Designing a minibinder against an acyl-CoA thioesterase

The target is an acyl-CoA thioesterase from the Terrabacteria group.

Target sequence: MDIVPVTTRHLVKNADLNHHGTLFAGRMAEWFVETGLMAAAAFIPVENIVCLNIHNMVFKKPVQLGEIVKFTGKIVLAGRTSLIANICMRVGDTEIVNGFITYVNVGKNGRPIPHNVVIEATREEDIALQEQAKKLHR

Starting binder sequence: GLEELKEALMQAQTQFLNVVVAAPGDEEGFRDELAEAERRVKAAFRELKSRYPDKEGAIQEQLIKLNFGFDLDDN

Predicted structure:
């Protein structure tokens, strides 16, 4: 399977702000997870997807009220029961956050179950992301 | 060292975010778990600022306040 990105966008509203008047990191994380979930949903039924872990989020600068944030998410590695997404958040051309999330395919009892997803990274950028994700998988 | 303290702070921040995205609503257990995660971020920050108060401590203080909204003045 070729790596296919998903894009989401959000307008930063007053309800999204922390006490200092900038976008709350927790709200960014929720949007981050939602984008990765949408990327995973291209491969397995959305009702079977559980977010196991955000591996890292590096916040480079604050985001202001009224800015439009763009998330790009893509599945870069498939384990036996897992999918690892890379998600990048930008305001305009400025990268604000980049990180990885592990999603798990689960059955009705909540137990992880195998999927048949195969991810083949062909572009240099995607190969590098897959190598990074391999270090997180174990 | 500095890089180790920065990594610990980053890991604490990430743990806080995992609590935010995993928990539903305003459950009492969620509030306790979130408070503990916040305390861990503050502790990791205090260690970093104690050892590197000048340039790096100030940078991290600003980033935490502006992205997480934590009140770090109680240190």
């Amino acid at each position: 399977m070729d790596i296919v990105p998903v894009t989401t966008r959000h307008l930063v509203k007053n309800a999204d702000l922390n006490h200092h008047g900038t976008l709350f990191a927790g709200r960014m994380a929720e949007w981050f997870v939602e984008t990765g979930l949408m990327a995973a949903a291209a491969f397995i039924p959305v009702e079977n997807i559980v977010c196991l872990n955000i591996h890292n989020m590096v916040f480079k600068k604050p985001v202001q009220l009224g800015e439009i944030v763009k998330f790009t998410g893509k599945i870069v590695l498939a384990g036996r029961t897992s999918l690892i997404a890379n998600i990048c958040m930008r305001v305009g051309d400025t990268e604000i956050v980049n990180g990885f999330i592990t999603y798990v395919n689960v059955g009705k009892n909540g137990r992880p179950i195998p999927h048949n997803v195969v991810i083949e990274a062909t572009r240099e950028e995607d190969i590098a992301l897959q190598e990074q994700a391999k270090k997180l998988h174990r | 060292g500095l890089e180790e303290l920065k990594e610990a702070l980053m890991q604490a921040q990430t743990q806080f975010l995992n609590v935010v995205v995993a928990a539903p609503g305003d459950e009492e257990g969620f509030r306790d778990e979130l408070a503990e995660a916040e305390r861990r971020v503050k502790a990791a920050f205090r260690e970093l600022k104690s050892r590197y108060p000048d340039k790096e401590g100030a940078i991290q203080e600003q980033l935490i306040k502006l992205n997480f909204g934590f009140d770090l003045d109680d240190n």

All structures and outcomes here come from computer prediction, and none has been measured in an experiment.

1. What happens when the binder takes L17E in its first helix and N67S in its third? The starting design, which serves as the current lead, has no reliable placement on the target, so neither old residue has a known partner. Prediction: The modelled interaction gets weaker. A greasy side chain has become acidic and an amide has become a small hydroxyl, but the binder still has no clear position, and no contacts explain the decline.

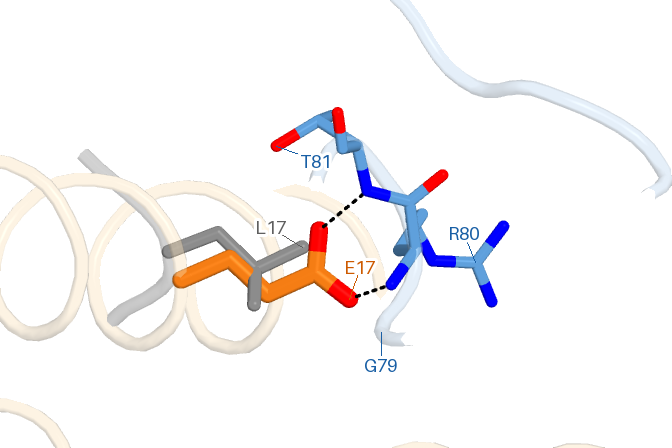
L17E near target G79, R80 and T81, with the old binder laid onto the new pose; in the close-ups, old side chains are gray, new ones orange and target residues blue. Only one of the repeated predictions is pictured each time, with dashes for its possible hydrogen bonds; the text goes by what most predictions agree on, which may be fewer bonds.

2. How does the binder fare with P24K, in the loop after its first helix, and L63M, in its third helix? Neither P24 nor L63 has an established contact. Prediction: Predicted affinity decreases. Lysine brings a positive charge and frees the backbone from proline's ring, while methionine is a more flexible relative of leucine. The complex remains uncertain, so the cause is unclear.

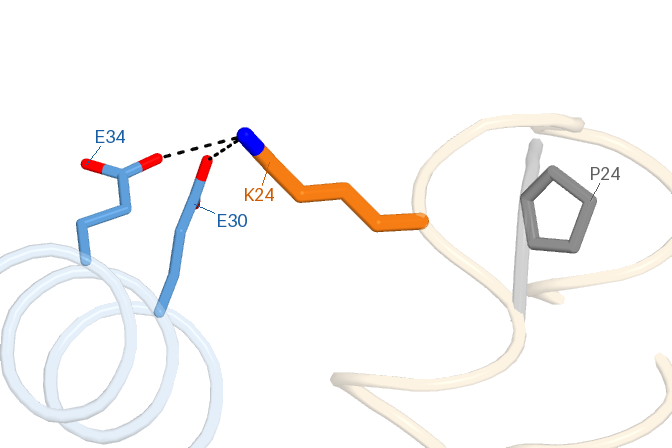
P24K with target E30 and E34.

3. What do K65R and F68T, both in the binder's third helix, do to the interaction? The partners of K65 and F68 are unknown. Prediction: The pair is expected to hurt. Arginine keeps the positive charge, whereas threonine gives up an aromatic ring, but without a dependable model of the complex neither can be blamed.

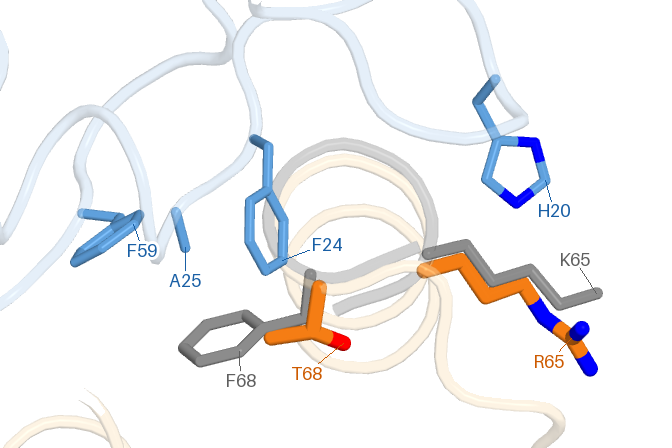
F68T and K65R with target H20, F24, A25 and F59.

4. Suppose the binder takes T14I in the first helix and F68R in the third: which way does the result go? Neither old side chain can be assigned a place on the target. Prediction: Modelled binding weakens. One position loses a hydroxyl and the other trades a ring for a charge, and no trustworthy interface emerges to show which matters.

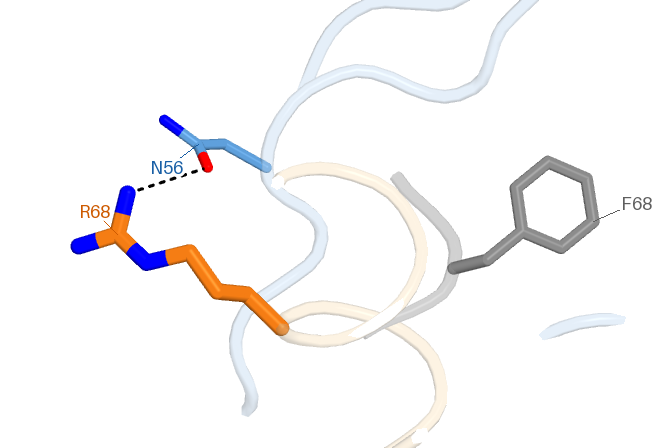
F68R near target N56, with the old binder laid onto the new pose.

5. What is the effect of making two hydrophobic binder residues smaller, with F16L in the first helix and L66V in the third? F16 and L66 have no defined contacts. Prediction: The predicted affinity drops, and the binder's position stays unresolved. Valine generally suits helices less well than leucine, though nothing here shows that to be the cause.

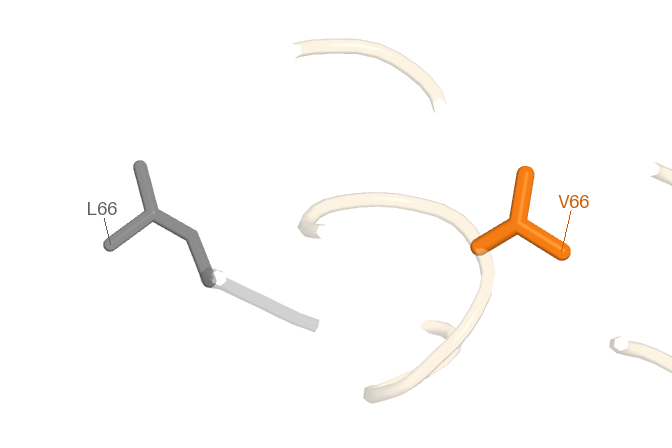
L66V, with the old binder laid onto the new pose and no target residue close enough to be drawn.

6. How does the binder respond to Q15N, which shortens an amide side chain in the first helix, and N67Q, which lengthens one in the third? What the old amides touch is uncertain. Prediction: These replacements are expected to hurt. They change reach while keeping the same chemistry, and they yield no convincing complex from which to draw a reason.

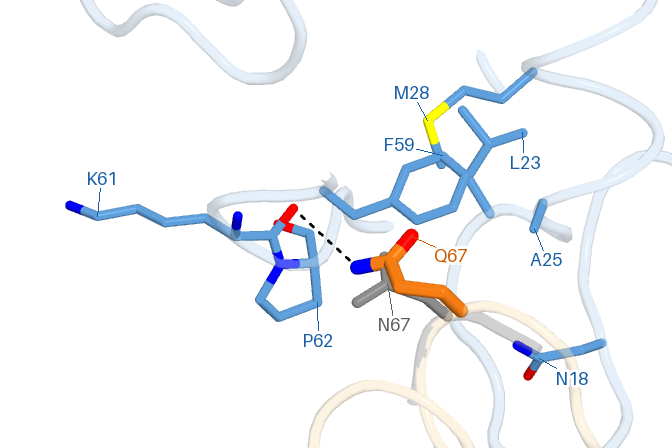
N67Q with target N18, L23, A25, M28, F59, K61 and P62.

7. What follows when L66V is paired with G69F, in the loop after the binder's third helix? Neither L66 nor G69 has an identifiable partner. Prediction: The computed interaction is weaker than that of the current lead. Phenylalanine adds bulk and restricts a flexible stretch of backbone, but the docking is still too doubtful to explain the result.

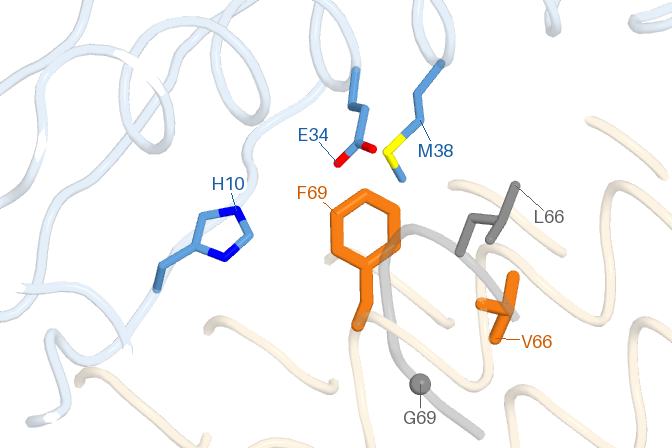
L66V and G69F near target H10, E34 and M38, with the old binder laid onto the new pose.

8. What if the binder's third helix gains a ring through L66F and loses one through F68R? Again, the old residues have no settled contacts. Prediction: Predicted affinity decreases, with no reliable binding arrangement. Every design so far that removes F68 has done worse, although each also carries another replacement.

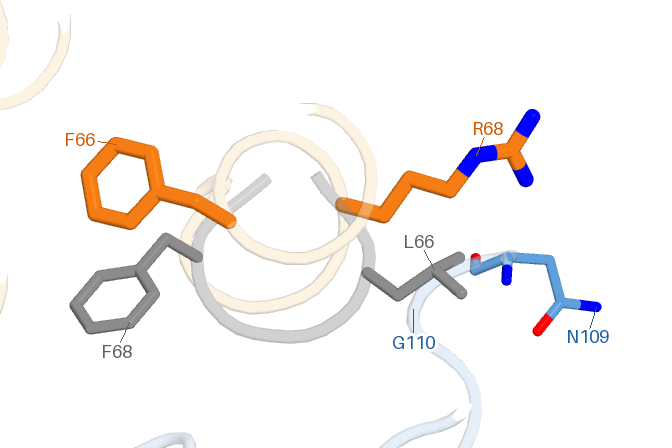
F68R and L66F near target N109 and G110, with the old binder laid onto the new pose.

9. Where do L63E and L66F take the binder? Both leucines lie in the third helix, with no known target neighbours. Prediction: The modelled interaction weakens. The acid and the ring leave the binder's placement undetermined, so contacts offer no explanation, and the starting design remains the current lead.

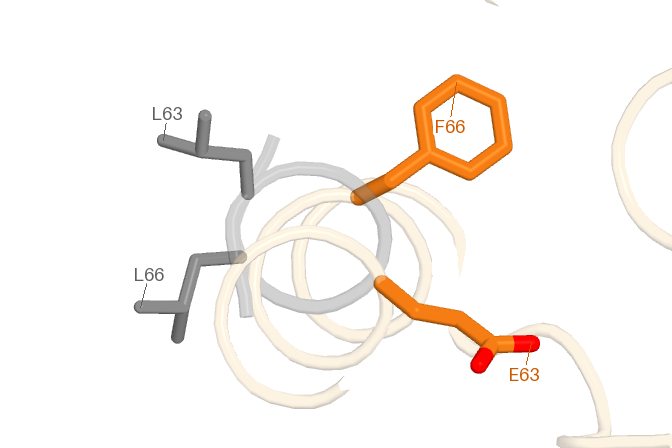
L66F and L63E, with the old binder laid onto the new pose and no target residue close enough to be drawn.

10. What happens when those same binder leucines, still without assigned partners, undergo L63M and L66A? Prediction: Predicted affinity increases, and this design becomes the current lead. The binder now has a well-defined position. Its M63 lies along target F59, K60, K61 and P62, while its A66 touches target P62 and makes backbone hydrogen bonds to target N18 and T22. A small side chain at 66 may let the backbone approach these loops more closely than leucine, valine or phenylalanine would, and flexible methionine can follow an uneven surface. L63M was not enough when paired with P24K in design 2, but L66A is never tested alone, so the gain belongs to the pair.

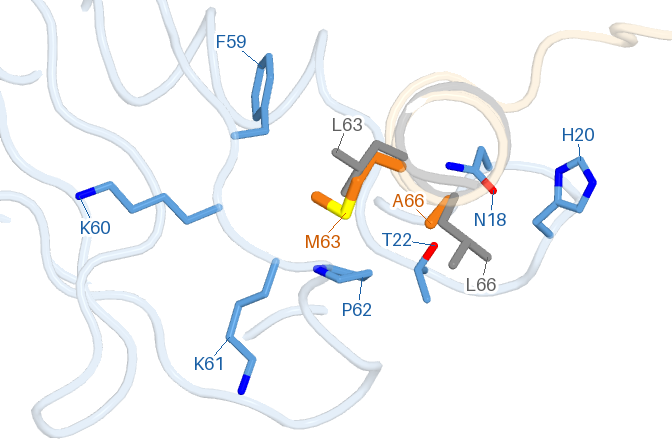
L66A and L63M with target N18, H20, T22, F59, K60, K61 and P62.

11. How do N18L and V21A, in the binder's first helix, affect the current lead? Binder N18 hydrogen-bonds to target N53 and to the backbone of target I54, and also rests against I54. Binder V21 sits against target A29, E30, V33 and I54. Prediction: The modelled interaction gets much weaker, and the binder no longer has a dependable position. Leucine cannot supply the amide's hydrogen bonds to the target strand, and alanine fills less of the neighbouring, largely nonpolar patch. Either loss, or both, could account for the fall.

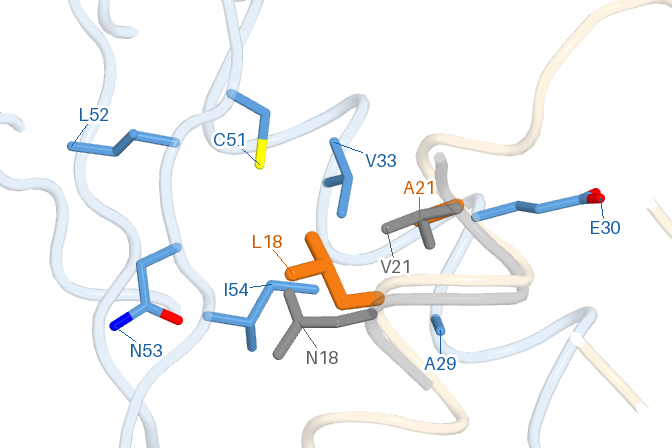
V21A and N18L with target A29, E30, V33, C51, L52, N53 and I54.

12. What comes of P24K and D26N, in the loop after the binder's first helix? In the current lead, neither P24 nor D26 touches the target consistently. Prediction: Predicted affinity increases greatly, and both replacements enter the current lead. Binder K24 now lies against target E30, which binder V21 no longer touches, while binder N26 makes no lasting contact. Adding a positive charge and removing a negative one plausibly suits a loop near a target glutamate, though the two effects cannot be separated. P24K was also part of the weaker design 2, which suggests that its value depends on the rest of the binder.

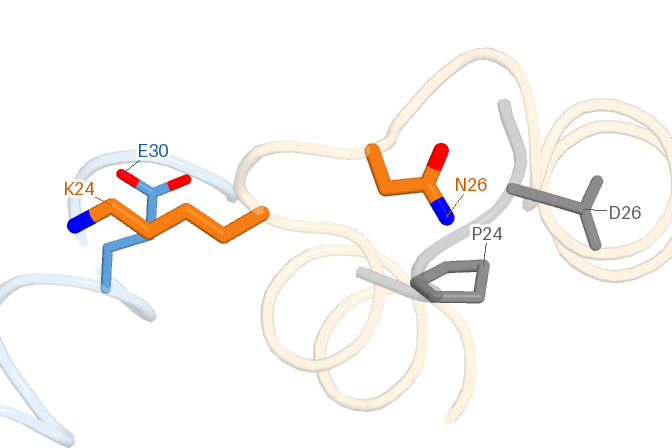
P24K and D26N near target E30, with the old binder laid onto the new pose.

13. What do Q62E and N67W do in the binder's third helix? Q62 has no persistent target contact. Binder N67 touches target F59 and shares a backbone-to-backbone hydrogen bond with target A25. Prediction: The pair is expected to help, and it joins the current lead. Binder W67 keeps the bond to A25 and nestles among target L23, A25, M28, F59, K61, P62, V63 and I96. Its side chain hydrogen-bonds to the backbone of target K61, and its own backbone bonds to target N18. Tryptophan seems well matched to this pocket, offering a broad nonpolar face along with a ring NH that can donate a hydrogen bond. Binder E62 stays out of contact, so W67 is the likelier source of the gain, though it is not tested alone.

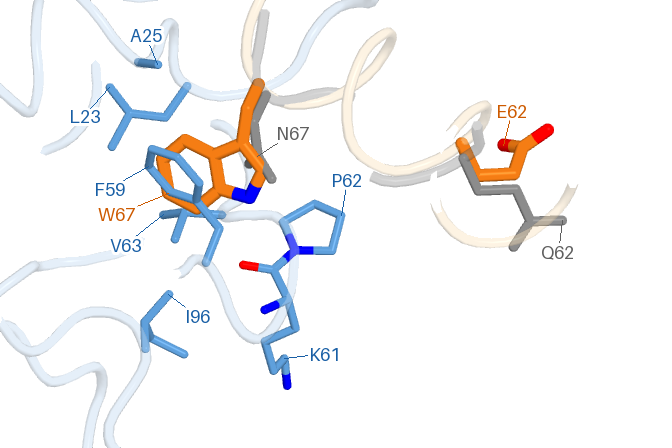
N67W and Q62E with target L23, A25, F59, K61, P62, V63 and I96.

14. How does the current lead respond to L17M in the first helix and A66G in the third? Binder L17 rests on target A25, A29 and F59. Binder A66 touches target P62 and bonds through its backbone to target N18 and T22. Prediction: The modelled interaction gets weaker. M17 keeps leucine's partners and adds target M57, while G66 keeps the hydrogen bonds but loses P62. Elsewhere, binder T14 gains target M57, and binder W67 gains target M89 and V97. However, binder F16, V20 and V21 lose target F24, G26 and A29, respectively. Glycine may loosen the third helix, or methionine may unsettle the packing of the first. In either case, new contacts do not guarantee a better prediction.

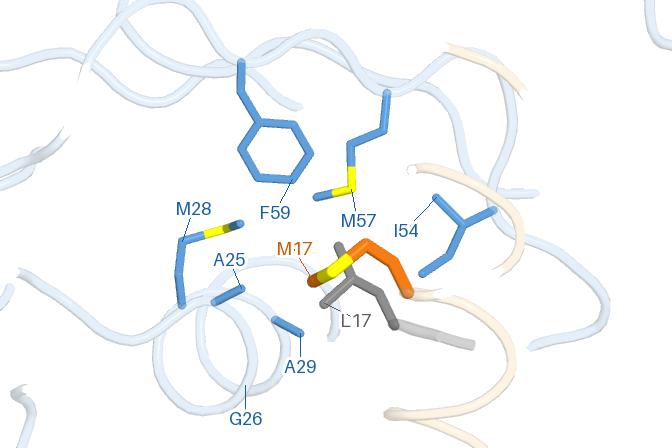
L17M with target A25, G26, M28, A29, I54, M57 and F59.

15. What is the result of T14Q in the binder's first helix together with W67L in its third? T14 touches target I54 and H55 and hydrogen-bonds to the backbone of target M57. W67 occupies the pocket around target L23, M28, F59 and I96 and bonds to the backbone of target K61. Prediction: Predicted affinity decreases sharply, and the binder shifts on the target. Q14 keeps the bond to M57 and leans on that residue, but leaves I54 and H55. L67 retains the backbone bonds to target N18 and A25, yet its side chain reaches only F59. Binder M10 and Q11 also lose target N56, and a salt bridge that the current lead has between binder K24 and target E30 disappears. Leucine is probably too small for the pocket and cannot replace the ring's hydrogen bond, though the longer residue at 14 may contribute.

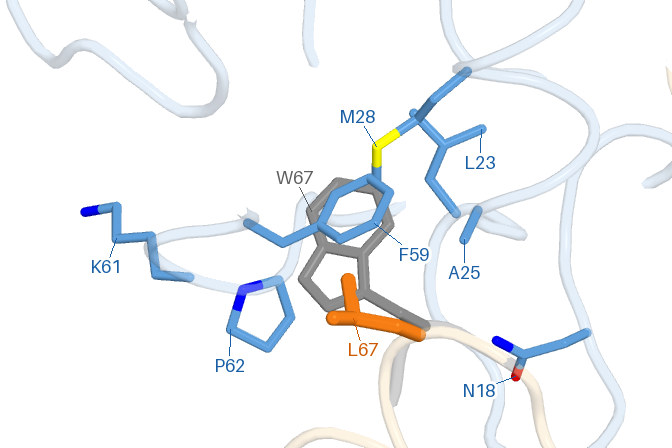
W67L with target N18, L23, A25, M28, F59, K61 and P62.

16. What about T14M in the binder's first helix and M63Y in its third? T14 meets target I54 and H55 and bonds to the M57 backbone, while binder M63 runs along target F59 through P62. Prediction: These replacements are expected to hurt, so the current lead stands. M14 touches target I54, N56 and M57 but has no hydroxyl for the hydrogen bond. Y63 touches target F59 and bonds to its backbone, but gives up K60, K61 and P62. Hydrogen bonds from binder N18 to target N53 and from binder W67 to target K61 are lost, as is the K24 salt bridge. Binder V20 now touches target E30, and binder E27 comes close to that like charge. The larger side chains may disturb the fit of both helices, but their shares cannot be told apart.

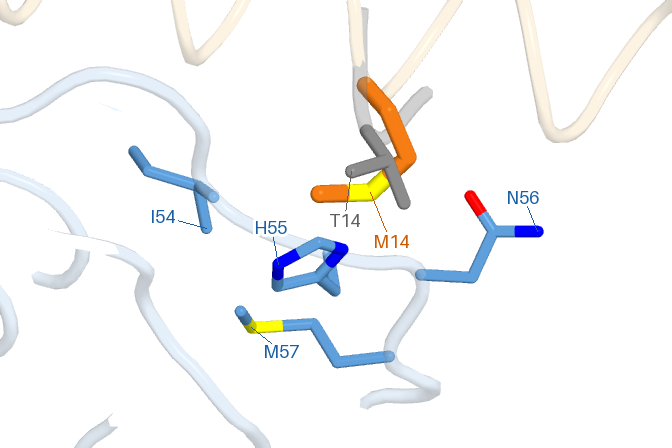
T14M with target I54, H55, N56 and M57.

The best design overall is design 13, which carries P24K, D26N, Q62E, L63M, L66A and N67W. It has a confidently modelled interface, and its predicted affinity is far higher than that of the starting binder.

Final binder sequence: GLEELKEALMQAQTQFLNVVVAAKGNEEGFRDELAEAERRVKAAFRELKSRYPDKEGAIQEEMIKAWFGFDLDDN

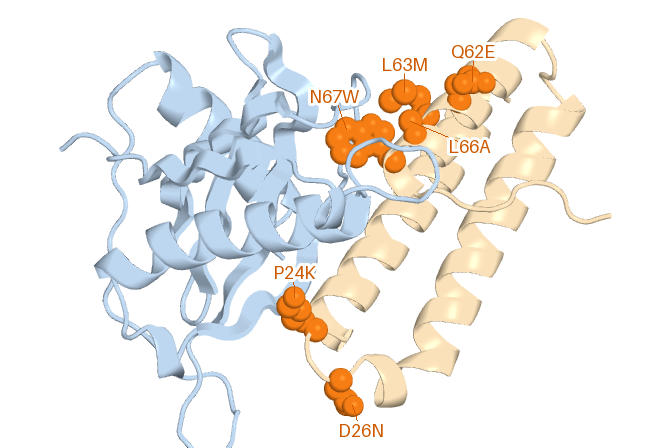
The whole final complex, with the target in pale blue, the binder in pale orange and the side chains that differ from the start as orange spheres.

What does this target want from a binder? In the binder's third helix, the predictions favor tryptophan at 67, filling the pocket lined by target L23, A25, M28, F59 and I96 and bonding to the K61 backbone. They favor alanine at 66, where the binder's backbone meets target N18 and T22, and flexible methionine at 63, along target F59 through P62. Binder F68 adds a ring against target A25 and F59, and binder K65 rests on target H20.

In the first helix, the predictions favor compact polar side chains facing the target's N53 to M57 stretch: threonine at 14 and asparagine at 18, supported by binder M10 and Q11 at target N56. Nonpolar binder F16, L17, V20 and V21 cover target F24, A25, G26, A29 and V33. In the following loop, binder K24 forms a salt bridge with target E30 despite the nearby positive charge of target R27, and the favored loop has neutral asparagine at 26.

The predictions argue against removing the hydrogen-bonding groups at binder positions 14 and 18, shrinking 21 or 67, placing tyrosine at 63, or using glycine or a bulky residue at 66. Because every replacement comes paired with another, these preferences are best read as inferences about combinations.